# Fitting a Two-Helix Minibinder to a Histidine Kinase-like ATPase Domain

A lone phenylalanine is the only aromatic residue in a largely helical site otherwise rich in arginines, acidic side chains and leucines. The site belongs to our target, a histidine kinase-like ATPase domain-containing protein from Micromonosporaceae. Every structure and outcome here is a computational prediction, and none comes from an assay.

Target sequence: MEQIRTSPQPPHAEQLRVWTLTSAGELRQLRASLHQELTSYPHLAADDREDILDRITLVATELATNAIRHGIPPTEVRLLRNDEHLVLDVADRDLSSIPELAGTRPLHAGGRGLMLARSFSLDVGWYATHDTKHIWATFPIQP

Starting binder, 65 residues: MTARERLARLEEEAEVLIEMLIIGARELGVGSPEVKRLAKRLFRVFDQIQAAIREIEREERRRGQ

The predicted pose of the binder on its target:
């Protein structure tokens, strides 16, 4: 069974926005808010803005959907940045499971979502605190 | 079709689209027109999932009252 690497998110990341979600019914608001936040973000090059927005929104929606449907609420979605990257961090309170990637044969739906995240982001990792589990993904600010 | 049955069908559709996106990103590249079209389809399915969940929530409030 394949696992994504255990790592804290990239250091020196400044939080731009946090969303707290309790049901899948709130995912449209998350997508709209993320779209609004990134459309007005001044450090993202205009030529790449739409592509990066599409990737972050896709990954955020899938990771948040998985956490809401299969994790333990509340689900927190955080958008952060450092000098090189935008960072998406999705947390829930399910400390009983380890994030897993599907191998050569799919084993569960959650594993497919993590493979999607890896396919559309620069890097993916996870870590746990004493009461939360976090999956994070990174995206470029500059081309 | 009930809202719960519609939700289940939409979740199956989303799973298929996610698999196609993973394959497409690997074989064609994340920026390819085919991958972008698949992503747009998945967003529409996510929107339909949201609508189904809201319908289920409305029905449960009515029944619980």
């Amino acid at each position: 069974m394949e696992q994504i690497r255990t790592s804290p998110q990239p250091p020196h990341a400044e939080q731009l926005r946090v969303w707290t979600l309790t049901s899948a019914g709130e995912l449209r608001q998350l997508r709209a808010s993320l779209h609004q936040e990134l459309t007005s973000y001044p450090h993202l090059a205009a030529d790449d803005r739409e592509d990066i927005l599409d990737r972050i929104t896709l990954v955020a929606t899938e990771l948040a959907t998985n956490a809401i449907r299969h994790g333990i609420p509340p689900t927190e979605v955080r958008l952060l940045r450092n000098d090189e990257h935008l960072v998406l961090d999705v947390a829930d309170r399910d400390l009983s499971s380890i994030p897993e990637l599907a191998g050569t044969r799919p084993l569960h739906a959650g594993g497919r979502g993590l493979m999607l995240a890896r396919s559309f982001s620069l890097d993916v990792g996870w870590y746990a605190t004493h009461d939360t589990k976090h999956i994070w993904a990174t995206f470029p600010i500059q081309p | 079709m009930t809202a719960r049955e519609r939700l289940a069908r939409l979740e199956e559709e989303a799973e298929v689209l996610i698999e196609m996106l993973i394959i497409g990103a690997r074989e064609l590249g994340v920026g390819s027109p085919e991958v972008k079209r698949l992503a747009k389809r998945l967003f529409r399915v996510f929107d339909q999932i949201q609508a189904a969940i809201r319908e289920i929530e409305r029905e449960e409030r009515r029944r619980g009252q």

The binder's first helix lies against the target's R112, M115, L116 and that phenylalanine, F120, which the binder's connecting loop also touches. The second helix runs past the target's L58, T61 and R31 toward A24. Each mutant is built on the best design so far and compared with it, and substitutions always refer to the binder.

## The second helix near the target's R28 and R31

What does Q50D do? It is computed to be strongly favorable. The binder's glutamine hydrogen-bonds to the backbone of the target's A24 and rests against G25, L27 and R28. The shorter aspartate bonds to the R28 backbone instead and forms a salt bridge with R31. A negative charge between two arginines is the likely benefit, and this mutant becomes the best design so far.

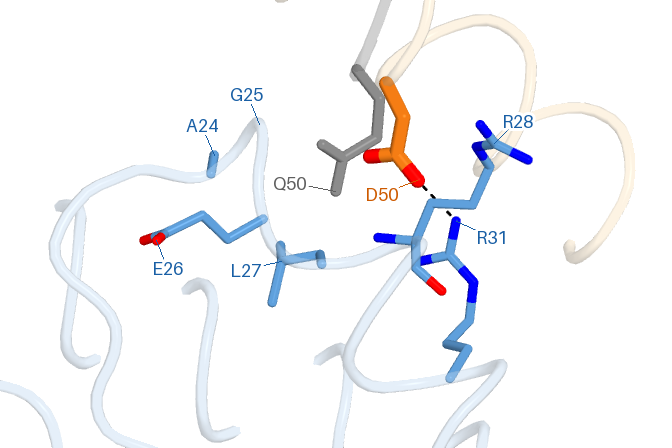
Q50D beside the target's A24, R28 and R31, with the old side chain gray, the new one orange and target residues blue. Each close-up shows one of several predicted models, with close polar atoms joined by dashes; the discussion ignores those that don't recur across predictions.

## The two helices and their connecting loop

How does E15W+E19Q+F46Y fare? It scores far below the best design so far. On the first helix, W15 leans on the target's L107 and R112, but both replaced glutamates give up salt bridges to R112. On the second, Y46 hydrogen-bonds to the target's E62 while leaving R31 and L58, and the binder's D50 loses its R31 salt bridge. Lost charge pairing may be the cost, though no single substitution can be blamed.

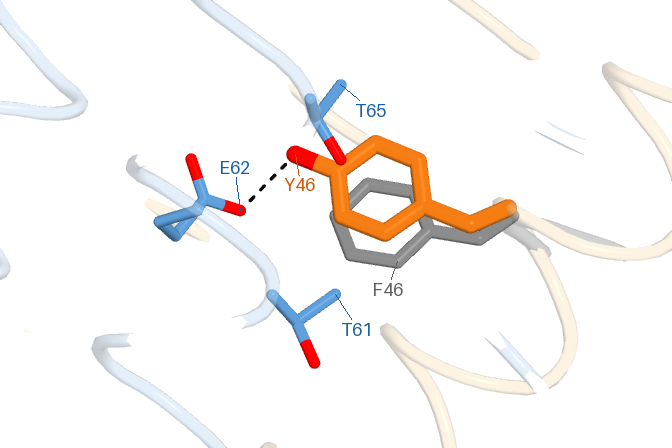
F46Y with the target's T61, E62 and T65, the old binder overlaid on the new pose.

What about E12A+I18T+V30T? Predicted binding is about the same, so the substitutions are not kept. Binder position 12 has no stable contact either way. T18 stays against the target's R112 and L116 and hydrogen-bonds to E62, while T30, in the loop, stays on F120 and bonds to R55. Threonine branches like the residues it replaces, and its new bonds may only repay the cost of taking its hydroxyl out of water.

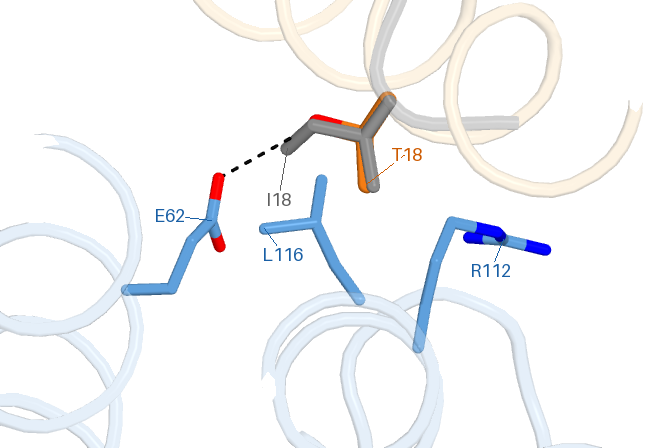
I18T among the target's E62, R112 and L116.

Where does E11D+I22D+F43Y land? It is a poorer predicted binder. D11 keeps the salt bridge to the target's R69 and adds one to R112. D22 hydrogen-bonds to the target's S119 but leaves L116, and Y43 no longer reaches D54. A charge beside the target's oily M115 is a plausible liability, although its effect is not isolated.

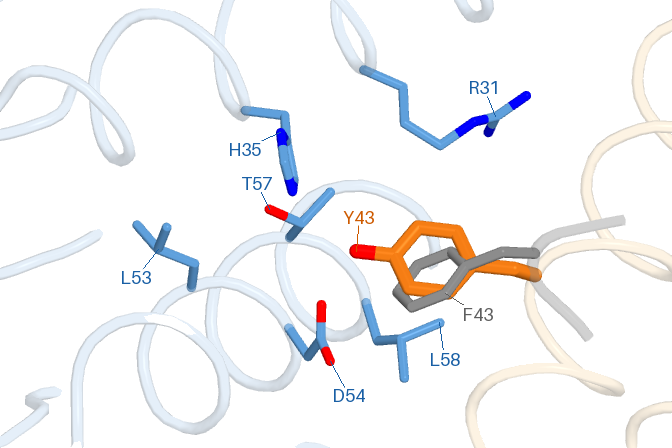
F43Y near the target's D54, T57 and L58.

What happens with D50N, which swaps a carboxylate for an amide? The substitution is predicted to be very harmful. Asparagine is nearly the same size, yet it lies against the target's A24 and L27, without the R31 salt bridge or the R28 backbone bond. This suggests that shortness alone is not enough and that the charge matters.

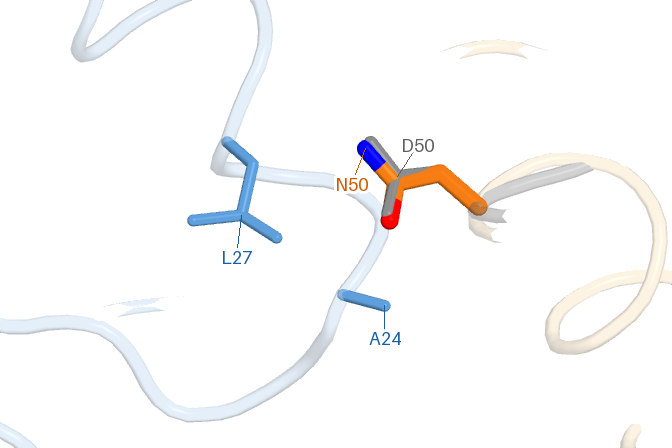
D50N near the target's A24 and L27, with the old binder superimposed on the new pose.

How does A14S+V30I+F46Y compare? It scores above the best design so far and takes its place, with all three substitutions carried forward. S14, like the alanine before it, has no lasting target contact. I30 extends the loop's reach from the target's F120 to R55. Y46 keeps the ring against the target's R31, L58 and T61 and adds a hydrogen bond to E62. The binder's D47 loses its R31 salt bridge and D50 its backbone bond, yet the balance is favorable. F46Y has now appeared in both a gain and a loss, so its own share is uncertain.

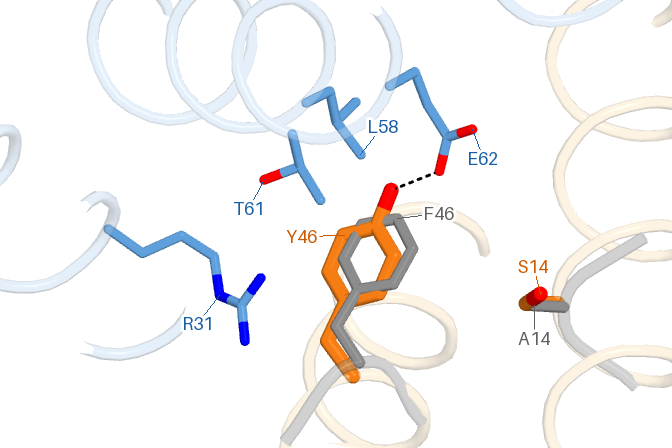
F46Y and A14S, with the target's R31, L58, T61 and E62.

What comes of E11Q+I30V+L42N? The set is predicted to be harmless, but with no gain it is not adopted. Q11 only grazes the target's R69, where glutamate makes a salt bridge, and N42 only grazes L58, where leucine fits against it. V30 touches both R55 and F120, as isoleucine does. Apparently none of the replaced side chains is indispensable in this setting.

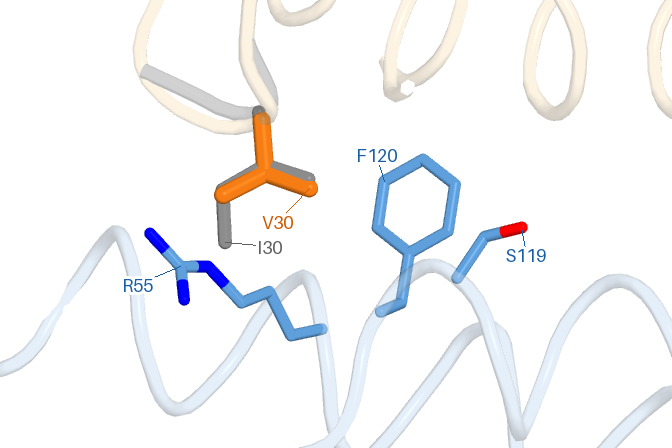
I30V against the target's R55, S119 and F120.

And E15D+I18F+D50G? This mutant is a much poorer predicted binder. D15 gains a salt bridge to the target's R112 and the bulkier F18 reaches M115, but G50 has no side chain to offer R28 or R31. The binder settles differently, and its L21 leaves the target's L116 and F120. Losing the aspartate fits the D50N result, though glycine's weak helix preference or the new ring could contribute.

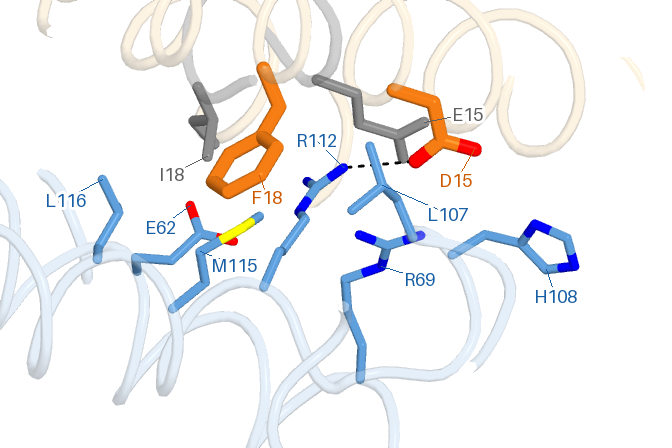
I18F and E15D around the target's E62, R112, M115 and L116.

## The aromatic residues beside the target's L58

What is the effect of E15M+F43H+Y46F? It is computed to be unfavorable. M15 rests on the target's R112, which glutamate only brushes. H43 keeps phenylalanine's neighbors on the target, D54, T57 and L58, and bonds to the D54 backbone, while F46 loses the hydrogen bond to E62. That loss, or a more polar ring beside L58, could account for the drop.

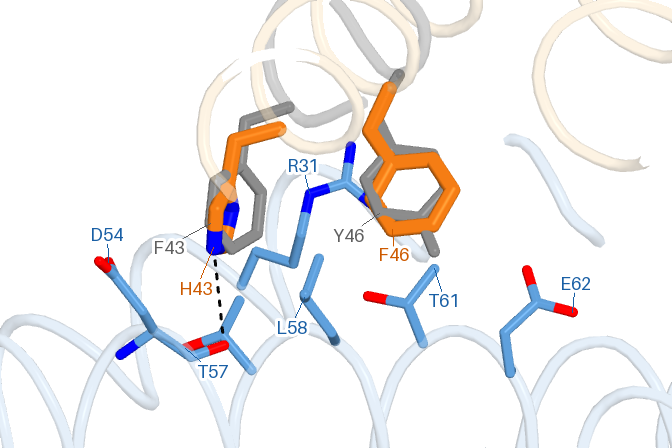
Y46F and F43H along the target's D54, T57, L58, T61 and E62.

What does F43Y do alone? It scores below the best design so far. The tyrosine leaves the target's D54, touches R31 and T61, and hydrogen-bonds to the L58 backbone. Nearby, the binder's L42 comes off L58, Y46 off R31 and D50 off R28. The hydroxyl seems to reposition the ring at its neighbors' expense, so a new hydrogen bond need not mean a better design.

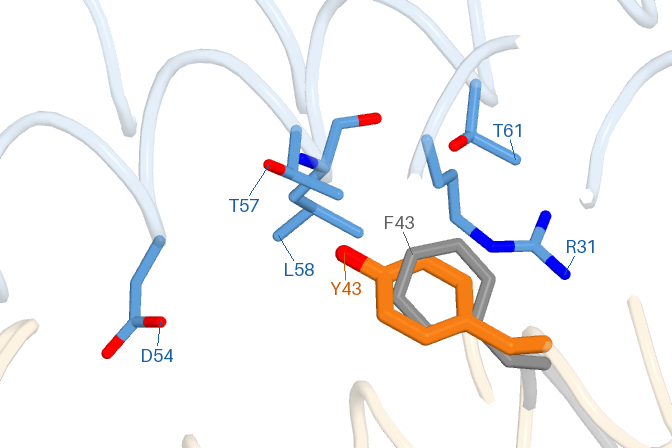
F43Y among the target's R31, D54, T57, L58 and T61, with the old binder overlaid on the new pose.

## Along both helices, from the target's R69 to its R28

How does E11M, early in the first helix, turn out? It is computed to be strongly unfavorable. The salt bridge with the target's R69 gives way to a glancing contact. Yet the mutant containing E11Q loses the same bridge with no net penalty, so the contacts do not explain a drop this large.

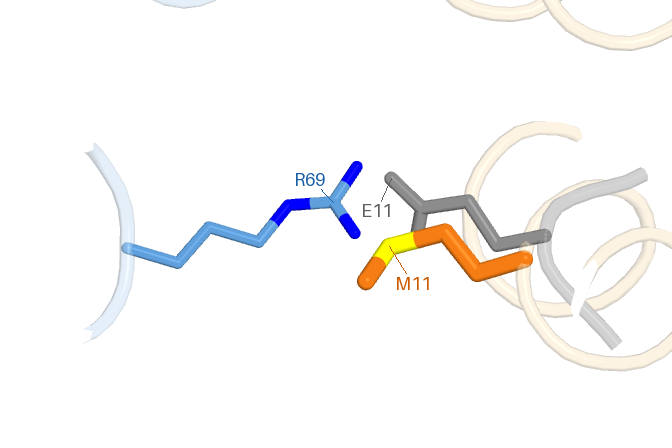
E11M beside the target's R69.

Now, what of E11Y+A25V+F43L? It scores level with the best design so far, which stays. Y11 also gives up the salt bridge to the target's R69, while V25 keeps alanine's contact with F120 and adds S119. L43 meets the target's D54, T57 and L58 just as phenylalanine does, hinting that this position needs nonpolar bulk more than an aromatic ring.

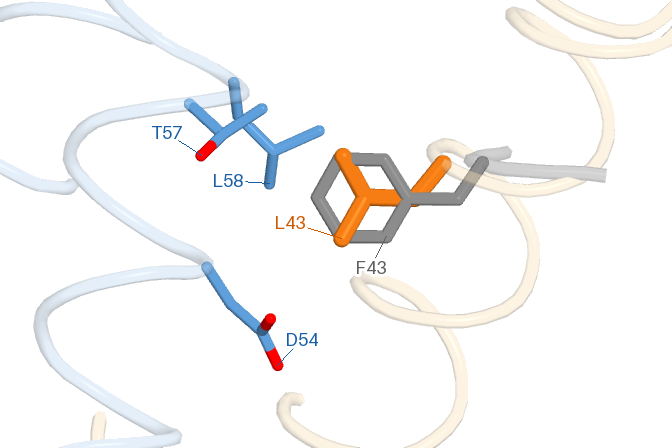
F43L against the target's D54, T57 and L58.

What follows from D50E, the same charge on a longer side chain? The result is a far poorer predicted binder. The glutamate lies against the target's G25, without aspartate's R28 contact or R31 salt bridge. The binder's D47 pairs with R31 instead, but this does not make up the loss. Together with D50N, this suggests that the site selects for both charge and length.

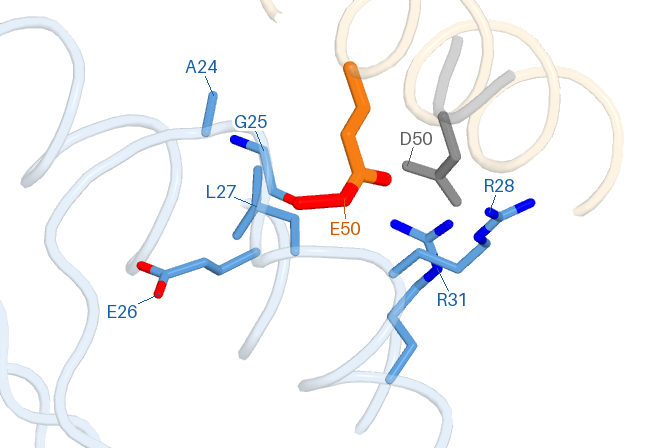
D50E near the target's G25, R28 and R31.

How about E11Q+E15L+I18V? The combination is predicted to be neutral and is not retained. Q11 again drops the salt bridge to the target's R69, and L15 trades faint arginine contacts for one with A109. V18, though smaller than isoleucine, still meets the target's E62, R112 and L116. A compact branched side chain appears sufficient there.

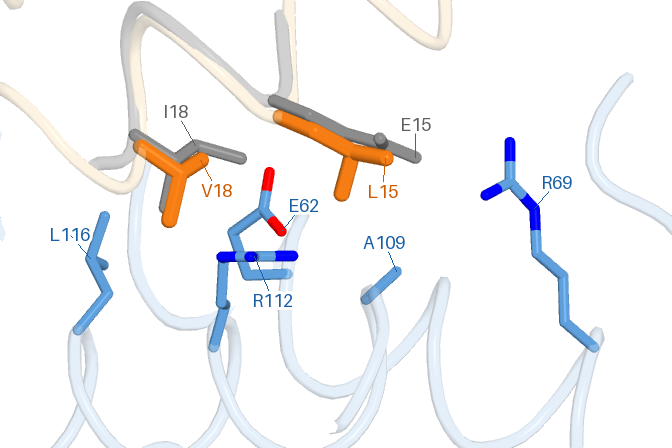
I18V and E15L with the target's E62, R69, A109, R112 and L116.

What does I18F+D50W+R54Q bring? It scores far below the best design so far. F18 trades the target's E62 for M115. W50 abandons R28 and R31 for the target's A24, L27 and I68, hydrogen-bonding to T65, and the binder moves. Q54 removes a positive charge from beside the target's R28, but any relief is outweighed. Losing D50 is again a likely cause, with the bulky F18 another suspect.

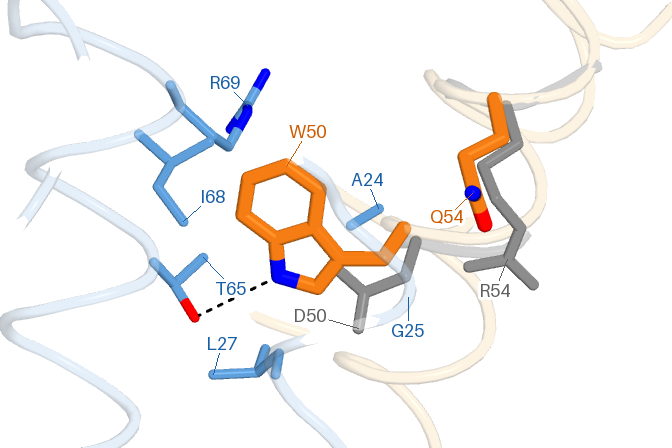
D50W and R54Q near the target's A24, G25, L27, T65 and I68, with the old binder laid over the new pose.

## The patch around the target's F120 and its surroundings

What happens under E15L+L21F+K40M? The mutant is predicted to be much poorer, and it cannot be placed reliably on the target, so its contacts are unknown. Beforehand, the binder's L21 sits against the target's L116 and F120, and its K40 forms a salt bridge with the target's E50. E15L is tolerated in an earlier mutant, so suspicion falls on crowding by F21 or on the lost lysine.

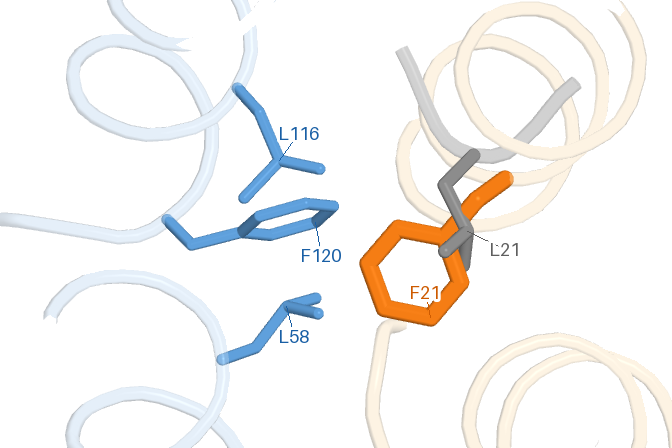
L21F with the target's L58, L116 and F120.

How does E15D+V35S+E57K perform? It is predicted to be harmful. D15 hydrogen-bonds to the backbone of the target's R112, S35 loses valine's contact with F120, and K57 loses a faint one with G25. The binder is displaced, with its L21 leaving the target's L116 and its L42 leaving L58. Thinner nonpolar cover on F120 is a reasonable but unproven explanation.

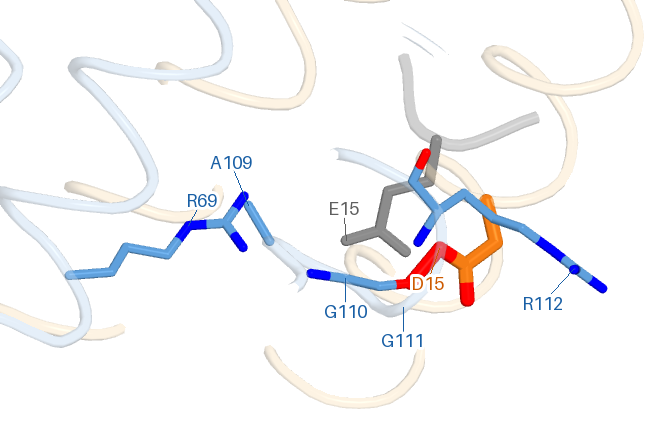
E15D beside the target's R69 and its stretch from A109 to R112.

## The edges and middle of the interface

Where does E11K+F43L+E57Y stand? Computed binding is essentially unchanged, and the best design so far remains. Neither K11 nor Y57 holds a target contact, so even reversing the charge near the target's R69 is tolerated in this combination. L43 once more preserves phenylalanine's contacts with the target's D54, T57 and L58.

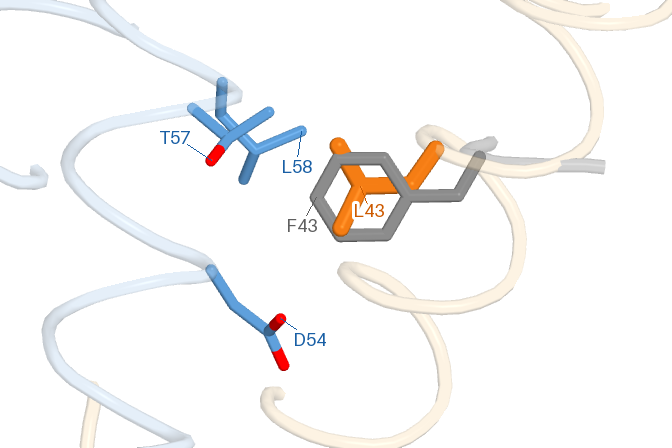
F43L alongside the target's D54, T57 and L58.

What does Y46Q do? It is computed to be highly unfavorable. Glutamine keeps the hydrogen bond to the target's E62 and the contact with T61, but loses R31 and L58, and the binder's L42 also parts from L58. Since the bond survives, the ring's broad surface appears to be what chiefly counts here.

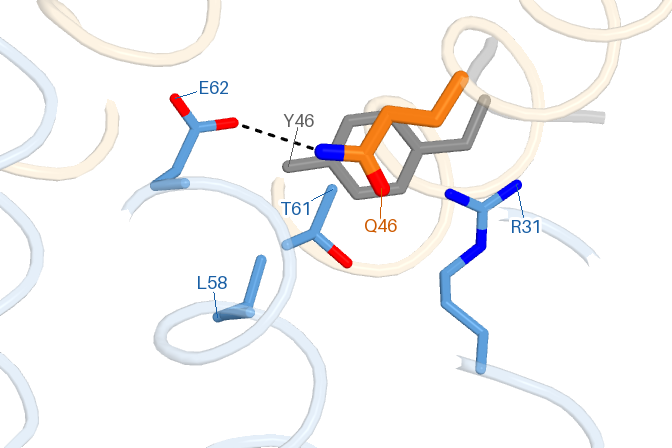
Y46Q among the target's R31, L58, T61 and E62.

## What this target wants from a binder

The best design overall is A14S+V30I+F46Y+Q50D. It is a far better predicted binder than the start, and its interface is modelled with confidence.

Final sequence: MTARERLARLEEESEVLIEMLIIGARELGIGSPEVKRLAKRLFRVYDQIDAAIREIEREERRRGQ

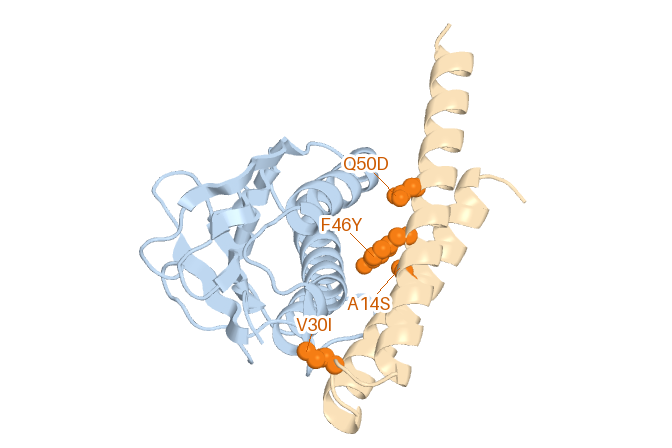
The final complex, with the target pale blue, the binder pale orange and side chains that differ from the start shown as orange spheres.

Above all, the predictions favor aspartate at binder position 50, against the target's R28 and paired with R31. Glutamine, asparagine and glutamate all do much worse. At binder position 46 they favor an aromatic ring across the target's R31, L58 and T61, with tyrosine also able to bond to E62. At position 43 they favor phenylalanine, or probably leucine, over a polar ring.

Around the target's M115, L116 and F120, the favored design keeps modest nonpolar side chains at binder positions 18, 21, 22, 25, 30 and 35. This evidence comes from combined substitutions and is less certain. Threonine is tolerated at 18 and 30, whereas mutants with phenylalanine at 18 or 21, aspartate at 22 or serine at 35 all score lower.

Salt bridges border these patches, joining the binder's E11, E19, K36 and K40 to the target's R69, R112, D51 and E50, respectively. The one at position 11 seems dispensable, although methionine there is best avoided. Across the interface, the predictions argue against adding bulk or hydrogen bonds at the expense of D50's charge pairing or the nonpolar fit around the target's L58 and F120.